# Substitutions in a minibinder against ribosomal RNA small subunit methyltransferase G

The target was ribosomal RNA small subunit methyltransferase G from Mycobacterium sp.

Target sequence: MKHVAPPPTAEAVFGDRLPLAQRYAEFLATAGVERGLIGPRETDRIWDRHILNSAALGESVESGDRIADIGSGAGLPGIPLALARPDVHVTLIEPMQRRCEFLTEVVDALGVAVIVVRGRAENPAVRREVGEMDVVTSRAVGSLDKLATWSMGILREGGRMLALKGARAEAEIEENRRVLARAGAVDVRVLRCGADYLNPPATVVEARRATPSNGRGRPGRSSRR

Starting binder sequence: MSRRTERITVEGITESGVTLTMNVTVPVEPGFTAIVPVQDYDVYVRSTDDPGRYRARVRRRRR

The predicted pose of the binder on its target:
């Protein structure tokens, strides 16, 4: 069996929860690969590309935040985030039954305090059930235009979308300016997270849901330092 | 004697028809009913005649 050892930096990120993060890494490397949730070539990158990259979002959330993870799949970024920040409240939204079965097994084995919602983020019943979130997270869930539409539908006014992206993050923002504005996204920008333990840092697209009192939104531009 | 607990996985359908799954910790005691808060939900857990088996339902907390 391939050993999925944590890098030294993982201890600083997870603290006393490092053993749980290690068990999660083992779930990803075994059942995750077997069920096609993660590619077999990703087993060498489980920590830096998946777990620590996901947990890096913890730098951008606040204690008590209600967080929904759209299209959570194997639980990324939602489960690493919940392990790194036990002071936030994470709900995983996943439409596919087989993926929800995996998530249920993880939740049961780890005892992690997350809620698994089976459904699509755009479904009105799901939006009503999990709406008014402080933060919506996502990774590898299609294009930025769809993410923005889905995220704004479940965020509270003033809440934030945090989408893990790759090297094309800035280009995607430019290509989707109108759709982002139409979805009610303001203060769109790119963050770099986890610089102390990731090289390169995690790339995150942040956007805020506009409020009615100042819904004049300025697409893709921050007016402040 | 120290209090024993066990973790259970609860699956429920809300009034909106949404399927939720969560893990909760309950006491290992016969004949109890408990309300366990999880985020915006209350999980109503009761023991059954079968030791170690529980009945639960999930309701969103109203404000």
């Amino acid at each position: 069996m391939k050993h999925v050892a944590p890098p030294p930096t993982a201890e600083a990120v997870f603290g006393d929860r490092l053993p749980l993060a290690q068990r999660y890494a083992e779930f990803l490397a075994t059942a995750g690969v077997e069920r096609g949730l993660i590619g077999p070539r990703e087993t060498d990158r489980i920590w830096d590309r998946h777990i620590l990259n996901s947990a890096a979002l913890g730098e951008s959330v606040e204690s008590g935040d209600r967080i929904a993870d759209i299209g959570s799949g194997a639980g990324l970024p939602g489960i690493p985030l919940a392990l790194a920040r036990p002071d936030v409240h994470v709900t995983l939204i996943e439409p596919m039954q087989r993926r929800c079965e995996f998530l249920t097994e993880v939740v049961d084995a780890l005892g992690v305090a997350v809620i698994v919602v089976r459904g699509r983020a755009e479904n009105p019943a799901v939006r009503r059930e999990v709406g008014e979130m402080d933060v919506v997270t996502s990774r590898a869930v299609g294009s930025l235009d769809k993410l923005a539409t889905w995220s704004m539908g479940i965020l509270r006014e003033g809440g934030r979308m945090l989408a893990l992206k790759g090297a094309r993050a800035e280009a995607e923002i430019e290509e989707n300016r109108r759709v982002l504005a139409r979805a009610g996204a303001v203060d769109v920008r790119v963050l770099r997270c986890g610089a102390d333990y990731l090289n390169p840092p995690a790339t995150v697209v942040e956007a805020r849901r506009a409020t009615p009192s100042n819904g004049r939104g300025r697409p893709g531009r921050s007016s402040r330092r | 004697m120290s209090r024993r607990t066990e973790r259970i996985t609860v699956e429920g359908i809300t009034e909106s028809g949404v399927t939720l799954t969560m893990n909760v910790t309950v006491p290992v005691e016969p004949g109890f009913t408990a309300i366990v808060p999880v985020q915006d939900y209350d999980v109503y857990v009761r023991s059954t005649d079968d030791p170690g088996r529980y009945r639960a339902r999930v309701r969103r907390r109203r404000r």

All structures and binding effects were computational predictions, and none was measured experimentally.

## Round 1: V18->I

When V18->I was made in the binder, predicted binding stayed about level. Like valine, isoleucine lay against target residues A125, V126 and E129 from the binder's second strand. The extra carbon apparently fitted but found no new partner, and the starting sequence remained the working design.

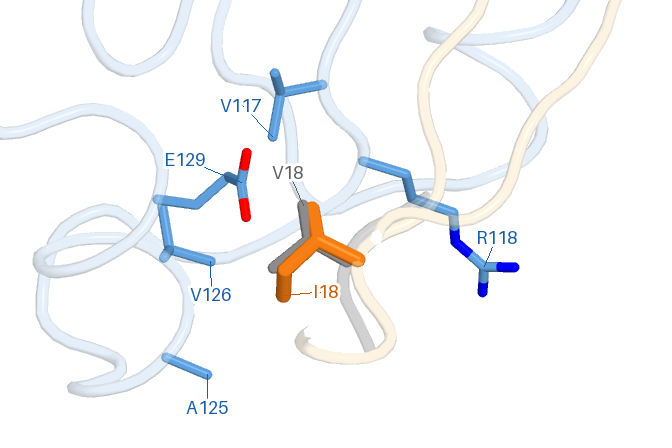
V18->I beside target A125, V126 and E129, with the old side chain in gray, the new one in orange and target residues in blue. Here and below, any dashes link polar atoms that lie close in one sampled model; a bond that most other predictions lack is treated as absent in the text.

## Round 2: R7->K + T14->L + M22->F

Following R7->K + T14->L + M22->F, the modelled complex was less stable. Binder R7 had hydrogen-bonded to the backbone of target D108, whereas lysine only grazed target G111. Leucine could not retain T14's hydrogen bond to target E129, and binder Y41 also lost side-chain contacts there. F22 met target I115 as methionine had. The lost polar contacts plausibly explained the decline, and the variant was discarded.

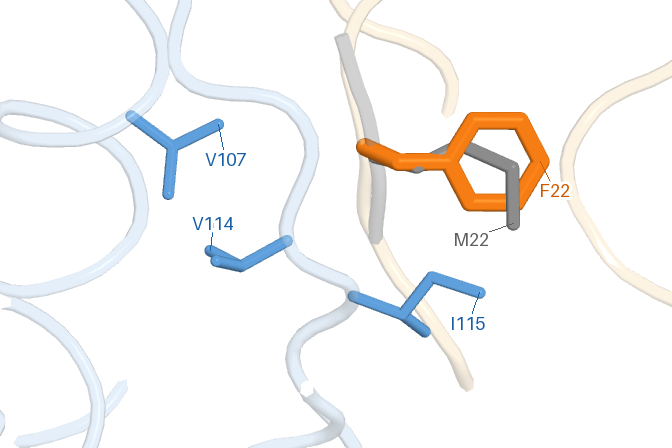
M22->F near target V107, V114 and I115.

## Round 3: N23->H

Carrying N23->H, the binder was predicted to bind less readily. Asparagine, on the second strand, had only brushed target V107, D108, G111 and V112, while histidine rested against V107 and D108. This closer contact did not explain the decline, and N23 was retained.

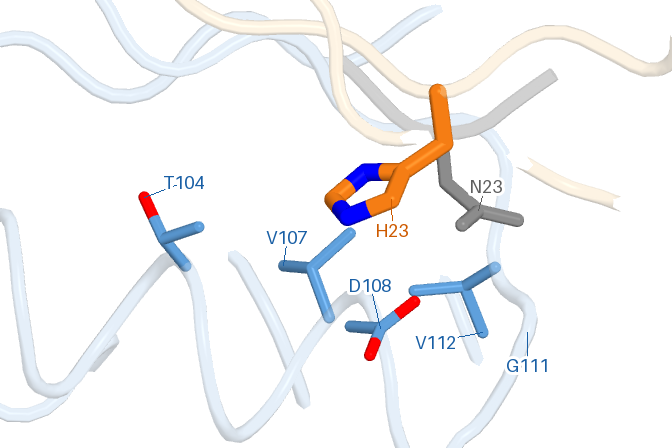
N23->H beside target V107, D108, G111 and V112.

## Round 4: T9->Y + L20->Y + R60->S

When T9->Y + L20->Y + R60->S was introduced, predicted binding fell sharply. No reliable bound arrangement emerged, so new contacts could not be assigned. Binder T9 had hydrogen-bonded to target D108, L20 had covered target I115 and V117, and R60 had bonded to the backbone of target E129. Bulky tyrosines may have crowded the interface, but no single cause was isolated. The set was dropped.

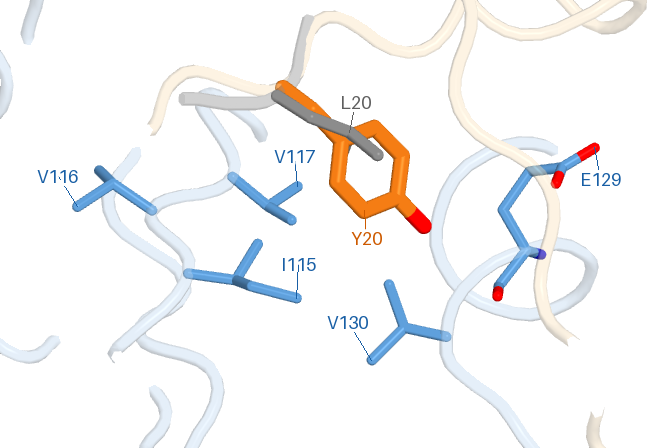
L20->Y near target I115, V116 and V117.

## Round 5: L20->Q + Q39->K

Following L20->Q + Q39->K, the predicted complex was far less stable, again without a dependable binding position. Glutamine put a polar amide where leucine had met the hydrophobic target residues I115 and V117. Lysine replaced a loop residue that had hydrogen-bonded to target T91 and the V90 backbone. Either could have been responsible, and neither was kept.

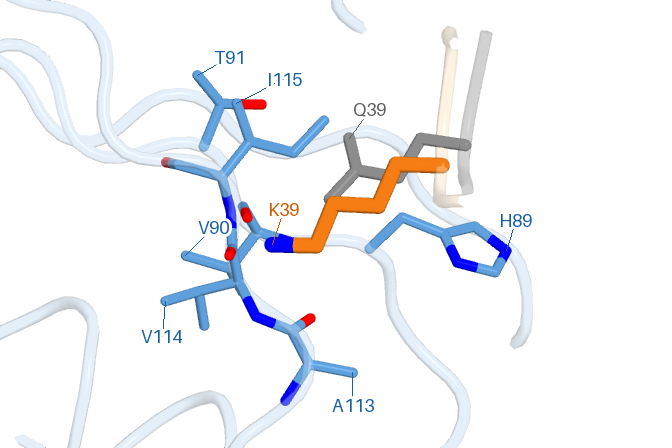
Q39->K near target H89, V90 and T91, with the variant laid onto the earlier design's pose.

## Round 6: V18->A + D40->E + R60->K

Bearing V18->A + D40->E + R60->K, the binder was expected to bind much less readily. E40 preserved the salt bridge to target R66, and K60 preserved the hydrogen bond to the target E129 backbone. Alanine, however, no longer reached target A125 and V126. That lost hydrophobic contact was the likeliest cause, though it was not tested alone. The working design stood.

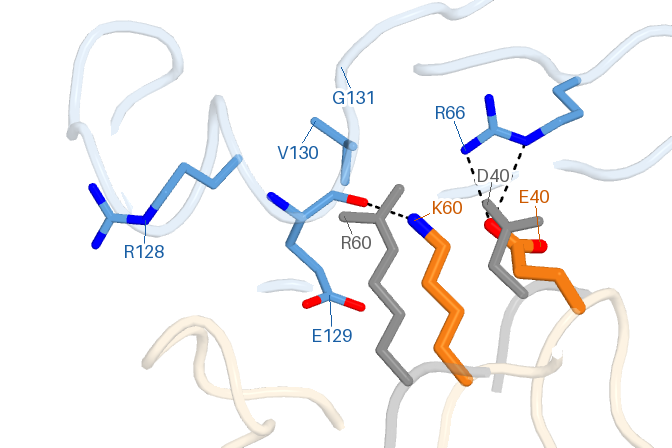
R60->K + D40->E near target R66 and E129.

## Round 7: R7->I + T9->S + R60->L

With R7->I + T9->S + R60->L in place, predicted binding dropped steeply, and the binder could not be placed with confidence. Isoleucine and leucine lacked the side-chain donors with which the arginines had bonded to the backbones of target D108 and E129. Serine kept T9's hydroxyl but not its methyl group. Polar anchoring may have weakened at both sites, and the variant was rejected.

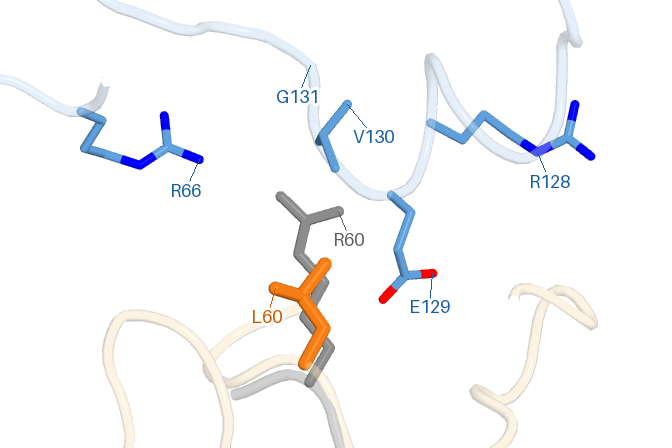
R60->L near target R66, R128 and E129.

## Round 8: S16->N + T21->I

Following S16->N + T21->I, the computed complex was more stable. In its loop, N16 maintained serine's hydrogen bond to target E129. I21 kept the backbone pairing with target V116 and the contact with target T104, and added nonpolar contact with V116. Binder R60 also gained a salt bridge to E129. Either substitution could have contributed, and both entered the working design.

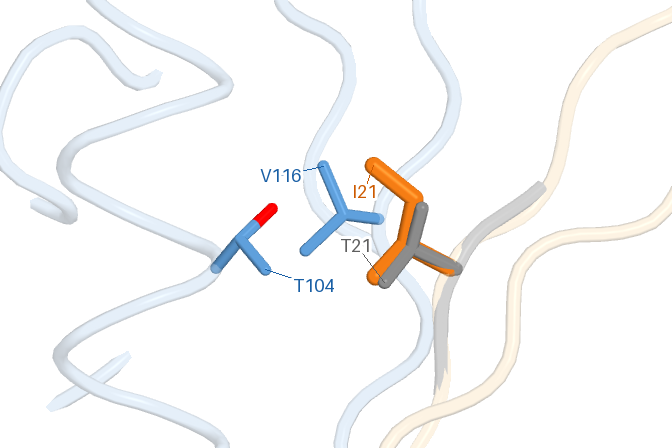
T21->I beside target T104 and V116.

## Round 9: T14->I + M22->I + R60->D

Carrying T14->I + M22->I + R60->D, the binder was predicted to bind less readily. I14 lost threonine's hydrogen bond to target E129, and D60 replaced the salt bridge with a negative charge near that same glutamate. I22 still met target I115. The binder shifted, gaining bonds from R7 to target D108 but losing those of T9 and N16. Poorer complementarity around E129 was a reasonable explanation, and the set was not adopted.

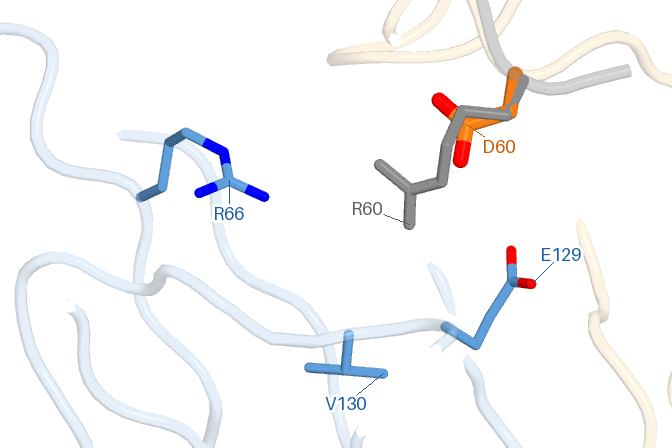
R60->D near target R66 and E129.

## Round 10: I21->T + V38->W + R60->D

When I21->T + V38->W + R60->D was made, predicted binding fell sharply. T21 preserved isoleucine's contacts, and W38, on the third strand, spread from target I115 onto A113 and V114. However, its binder neighbour Q39 lost the bond to the target V90 backbone, and D60 again faced target E129. Repulsion and tryptophan's bulk may both have mattered. The working design was unchanged.

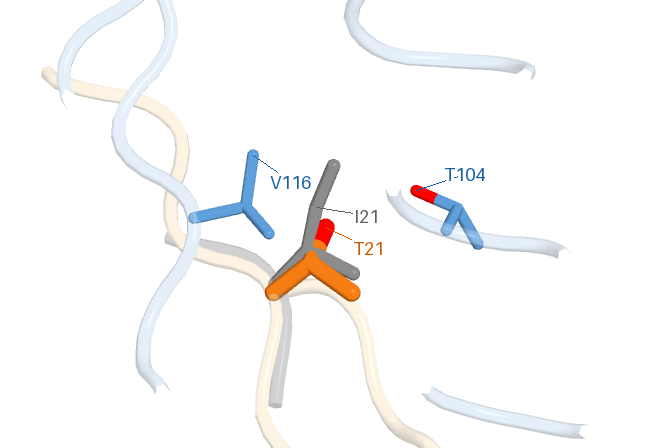
I21->T beside target T104 and V116.

## Round 11: V18->T + Q39->V

Following V18->T + Q39->V, the modelled complex was less stable. The more polar T18 lost target A125 and V126, as alanine had. V39 still lay against target H89 and I115 but could not hydrogen-bond to the V90 backbone. Each substitution seemed to remove something useful, and both were discarded.

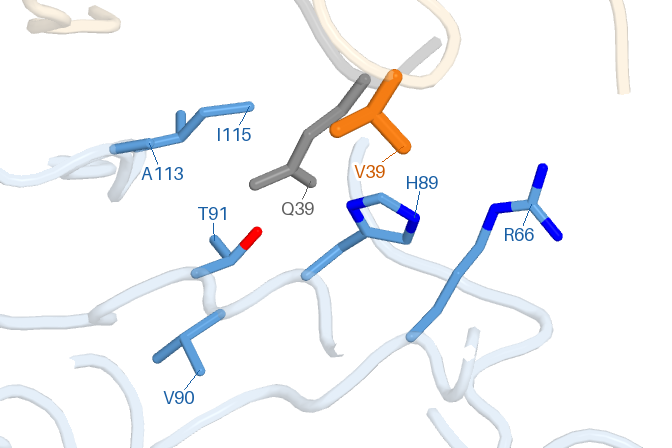
Q39->V near target H89, V90, T91 and I115.

## Round 12: Q39->R

Bearing Q39->R alone, the binder was predicted to bind more readily. Arginine retained glutamine's contacts with target H89, I115 and the V90 backbone, and added hydrogen bonds to T91 and the A113 backbone. Its long reach and several donors appeared well suited to these acceptors. Elsewhere, binder R7 regained its bond to the target D108 backbone, while binder M22 and V38 lost contact with I115 and binder D40 lost its bridge to target R66. R39 joined the working design.

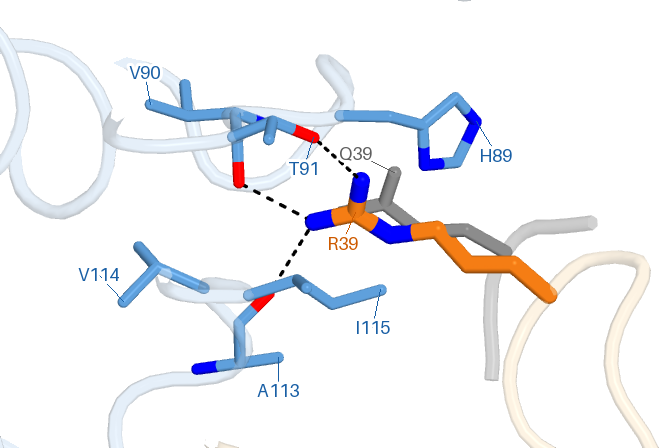
Q39->R beside target H89, V90, T91, A113 and I115.

## Round 13: T19->Q + N23->H

With T19->Q + N23->H in place, predicted binding went down. Q19 kept threonine's backbone pairing and contact with target R118, but binder E11 lost its salt bridge to that arginine. H23 settled against target V107 and G111, and binder T9 lost close contact with target D108. Histidine had already been unfavorable alone, so glutamine's share was unclear. Neither was retained.

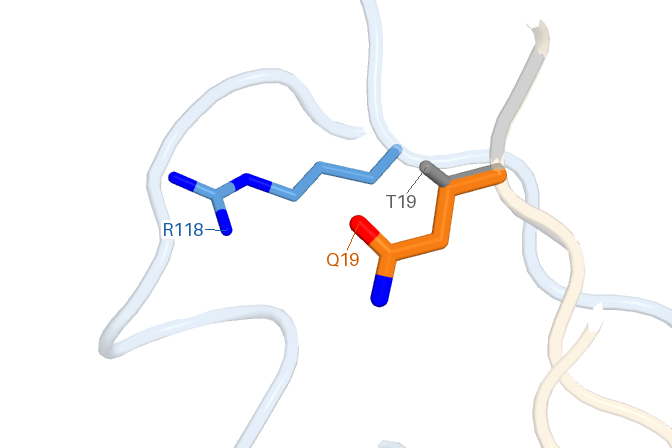
T19->Q beside target R118.

## Round 14: R3->E + L20->M + Y41->F

Following R3->E + L20->M + Y41->F, the predicted complex was more stable. Binder position 3 had no persistent target contact in either form, and M20 covered target I115 and V117 as leucine had. F41 lost tyrosine's hydrogen bond to target E129 and became peripheral, while binder R60 lost its salt bridge. Binder N23, however, gained hydrogen bonds to the backbones of target V107 and V112. A subtle reseating may have helped, though no substitution could be credited individually. All were carried forward.

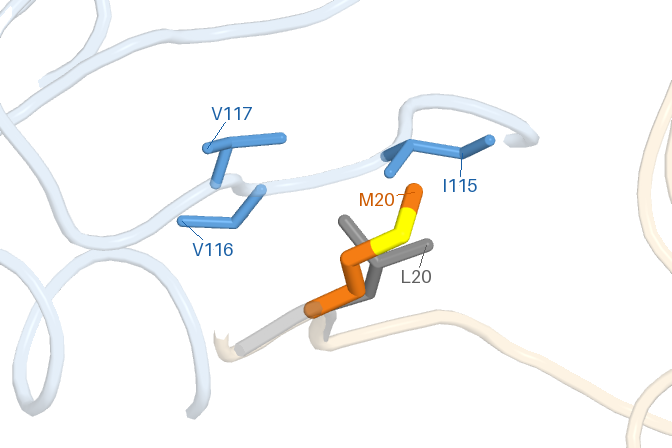
L20->M beside target I115, V116 and V117.

## Round 15: M20->I + N23->A + R39->L

Carrying M20->I + N23->A + R39->L, the binder was expected to bind far less readily. I20 touched target V117 but no longer I115. A23 lost the bonds to the target V107 and V112 backbones, and L39 lost those to target V90, T91 and A113. Nonpolar side chains could not supply these bonds, which probably accounted for much of the fall. The variant was dropped.

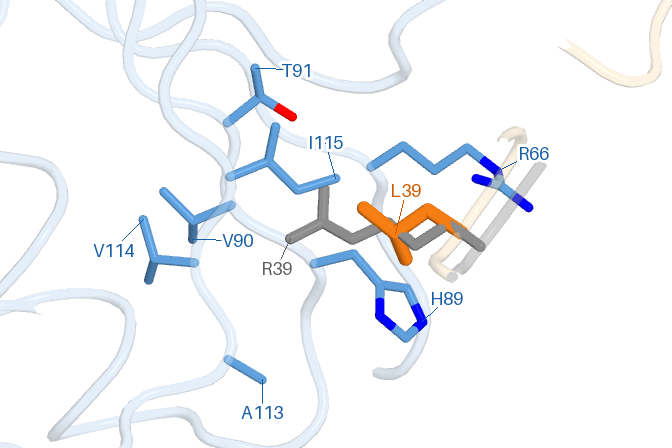
R39->L near target H89, V90, T91, A113 and I115.

## Round 16: N16->S + I21->T + R55->E

When N16->S + I21->T + R55->E was made, predicted binding held roughly steady. S16 still bonded to target E129, T21 lost side-chain contact with target V116 but kept the backbone pairing, and position 55 had no lasting target contact. Binder R7 gained a salt bridge to target D108. The substitutions from round 8 thus seemed dispensable in this background, although the working design kept them.

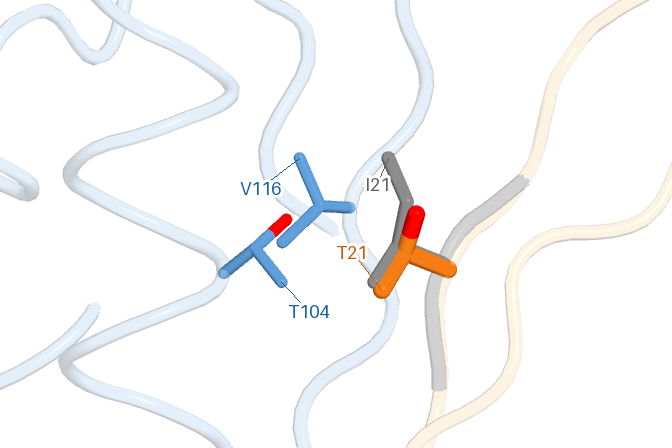
I21->T beside target T104 and V116.

## Round 17: E11->Q + I21->K

Following E11->Q + I21->K, the computed complex was less stable. Neutral Q11, on the first strand, lost the salt bridge to target R118, and binder T19 lost side-chain contact with that arginine too. K21 kept the backbone pairing but gave up side-chain contact with target V116. Threonine had lost the same contact with little apparent cost, pointing instead to the missing salt bridge or lysine's charge. The pair was rejected.

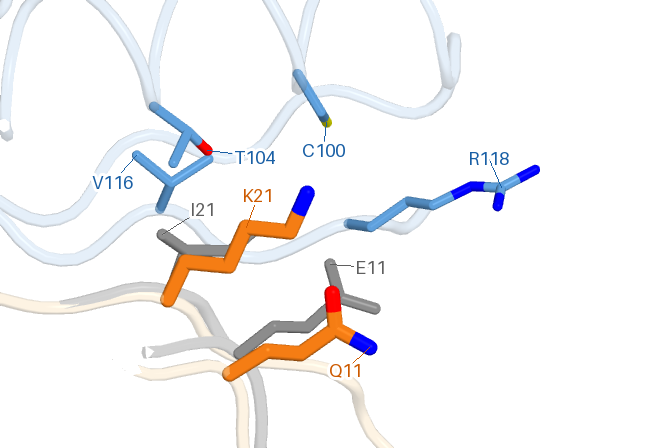
I21->K + E11->Q near target T104, V116 and R118.

## The final design

The best design came from round 14 and carried R3->E + S16->N + L20->M + T21->I + Q39->R + Y41->F. Its predicted binding was far better than that of the starting binder, and its interface was modelled with confidence.

Final binder sequence: MSERTERITVEGITENGVTMIMNVTVPVEPGFTAIVPVRDFDVYVRSTDDPGRYRARVRRRRR

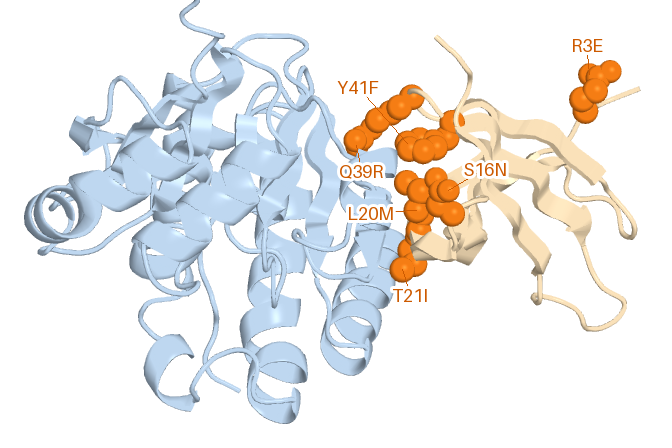
The whole final complex, with the target in pale blue, the binder in pale orange and side chains that differ from the start as orange spheres.

## What the predictions favored

The predictions favored a binder strand paired through positions 19 and 21 with the backbone of target R118 and V116, supported by moderately sized hydrophobic side chains. Valine or isoleucine suited binder position 18 against target A125 and V126, and leucine or methionine suited position 20 over target I115 and V117. Binder M22 and V38 also contacted I115, while position 21 accepted isoleucine or threonine.

Around this core, the models favored polar side chains. The clearest case was arginine at binder position 39, bonding to target V90, T91 and A113. The best design also retained N23 for the target V107 and V112 backbones, R7 and T9 for target D108, E11 for target R118, and T14 and N16 for target E129.

Histidine at binder position 23 was disfavored even alone. Other features to avoid were inferred from combined substitutions: alanine or threonine at 18, tyrosine or glutamine at 20, aspartate at 60 near target E129, loss of the charge at 11, and nonpolar replacements for the hydrogen-bonding residues at 7, 14, 23 and 39.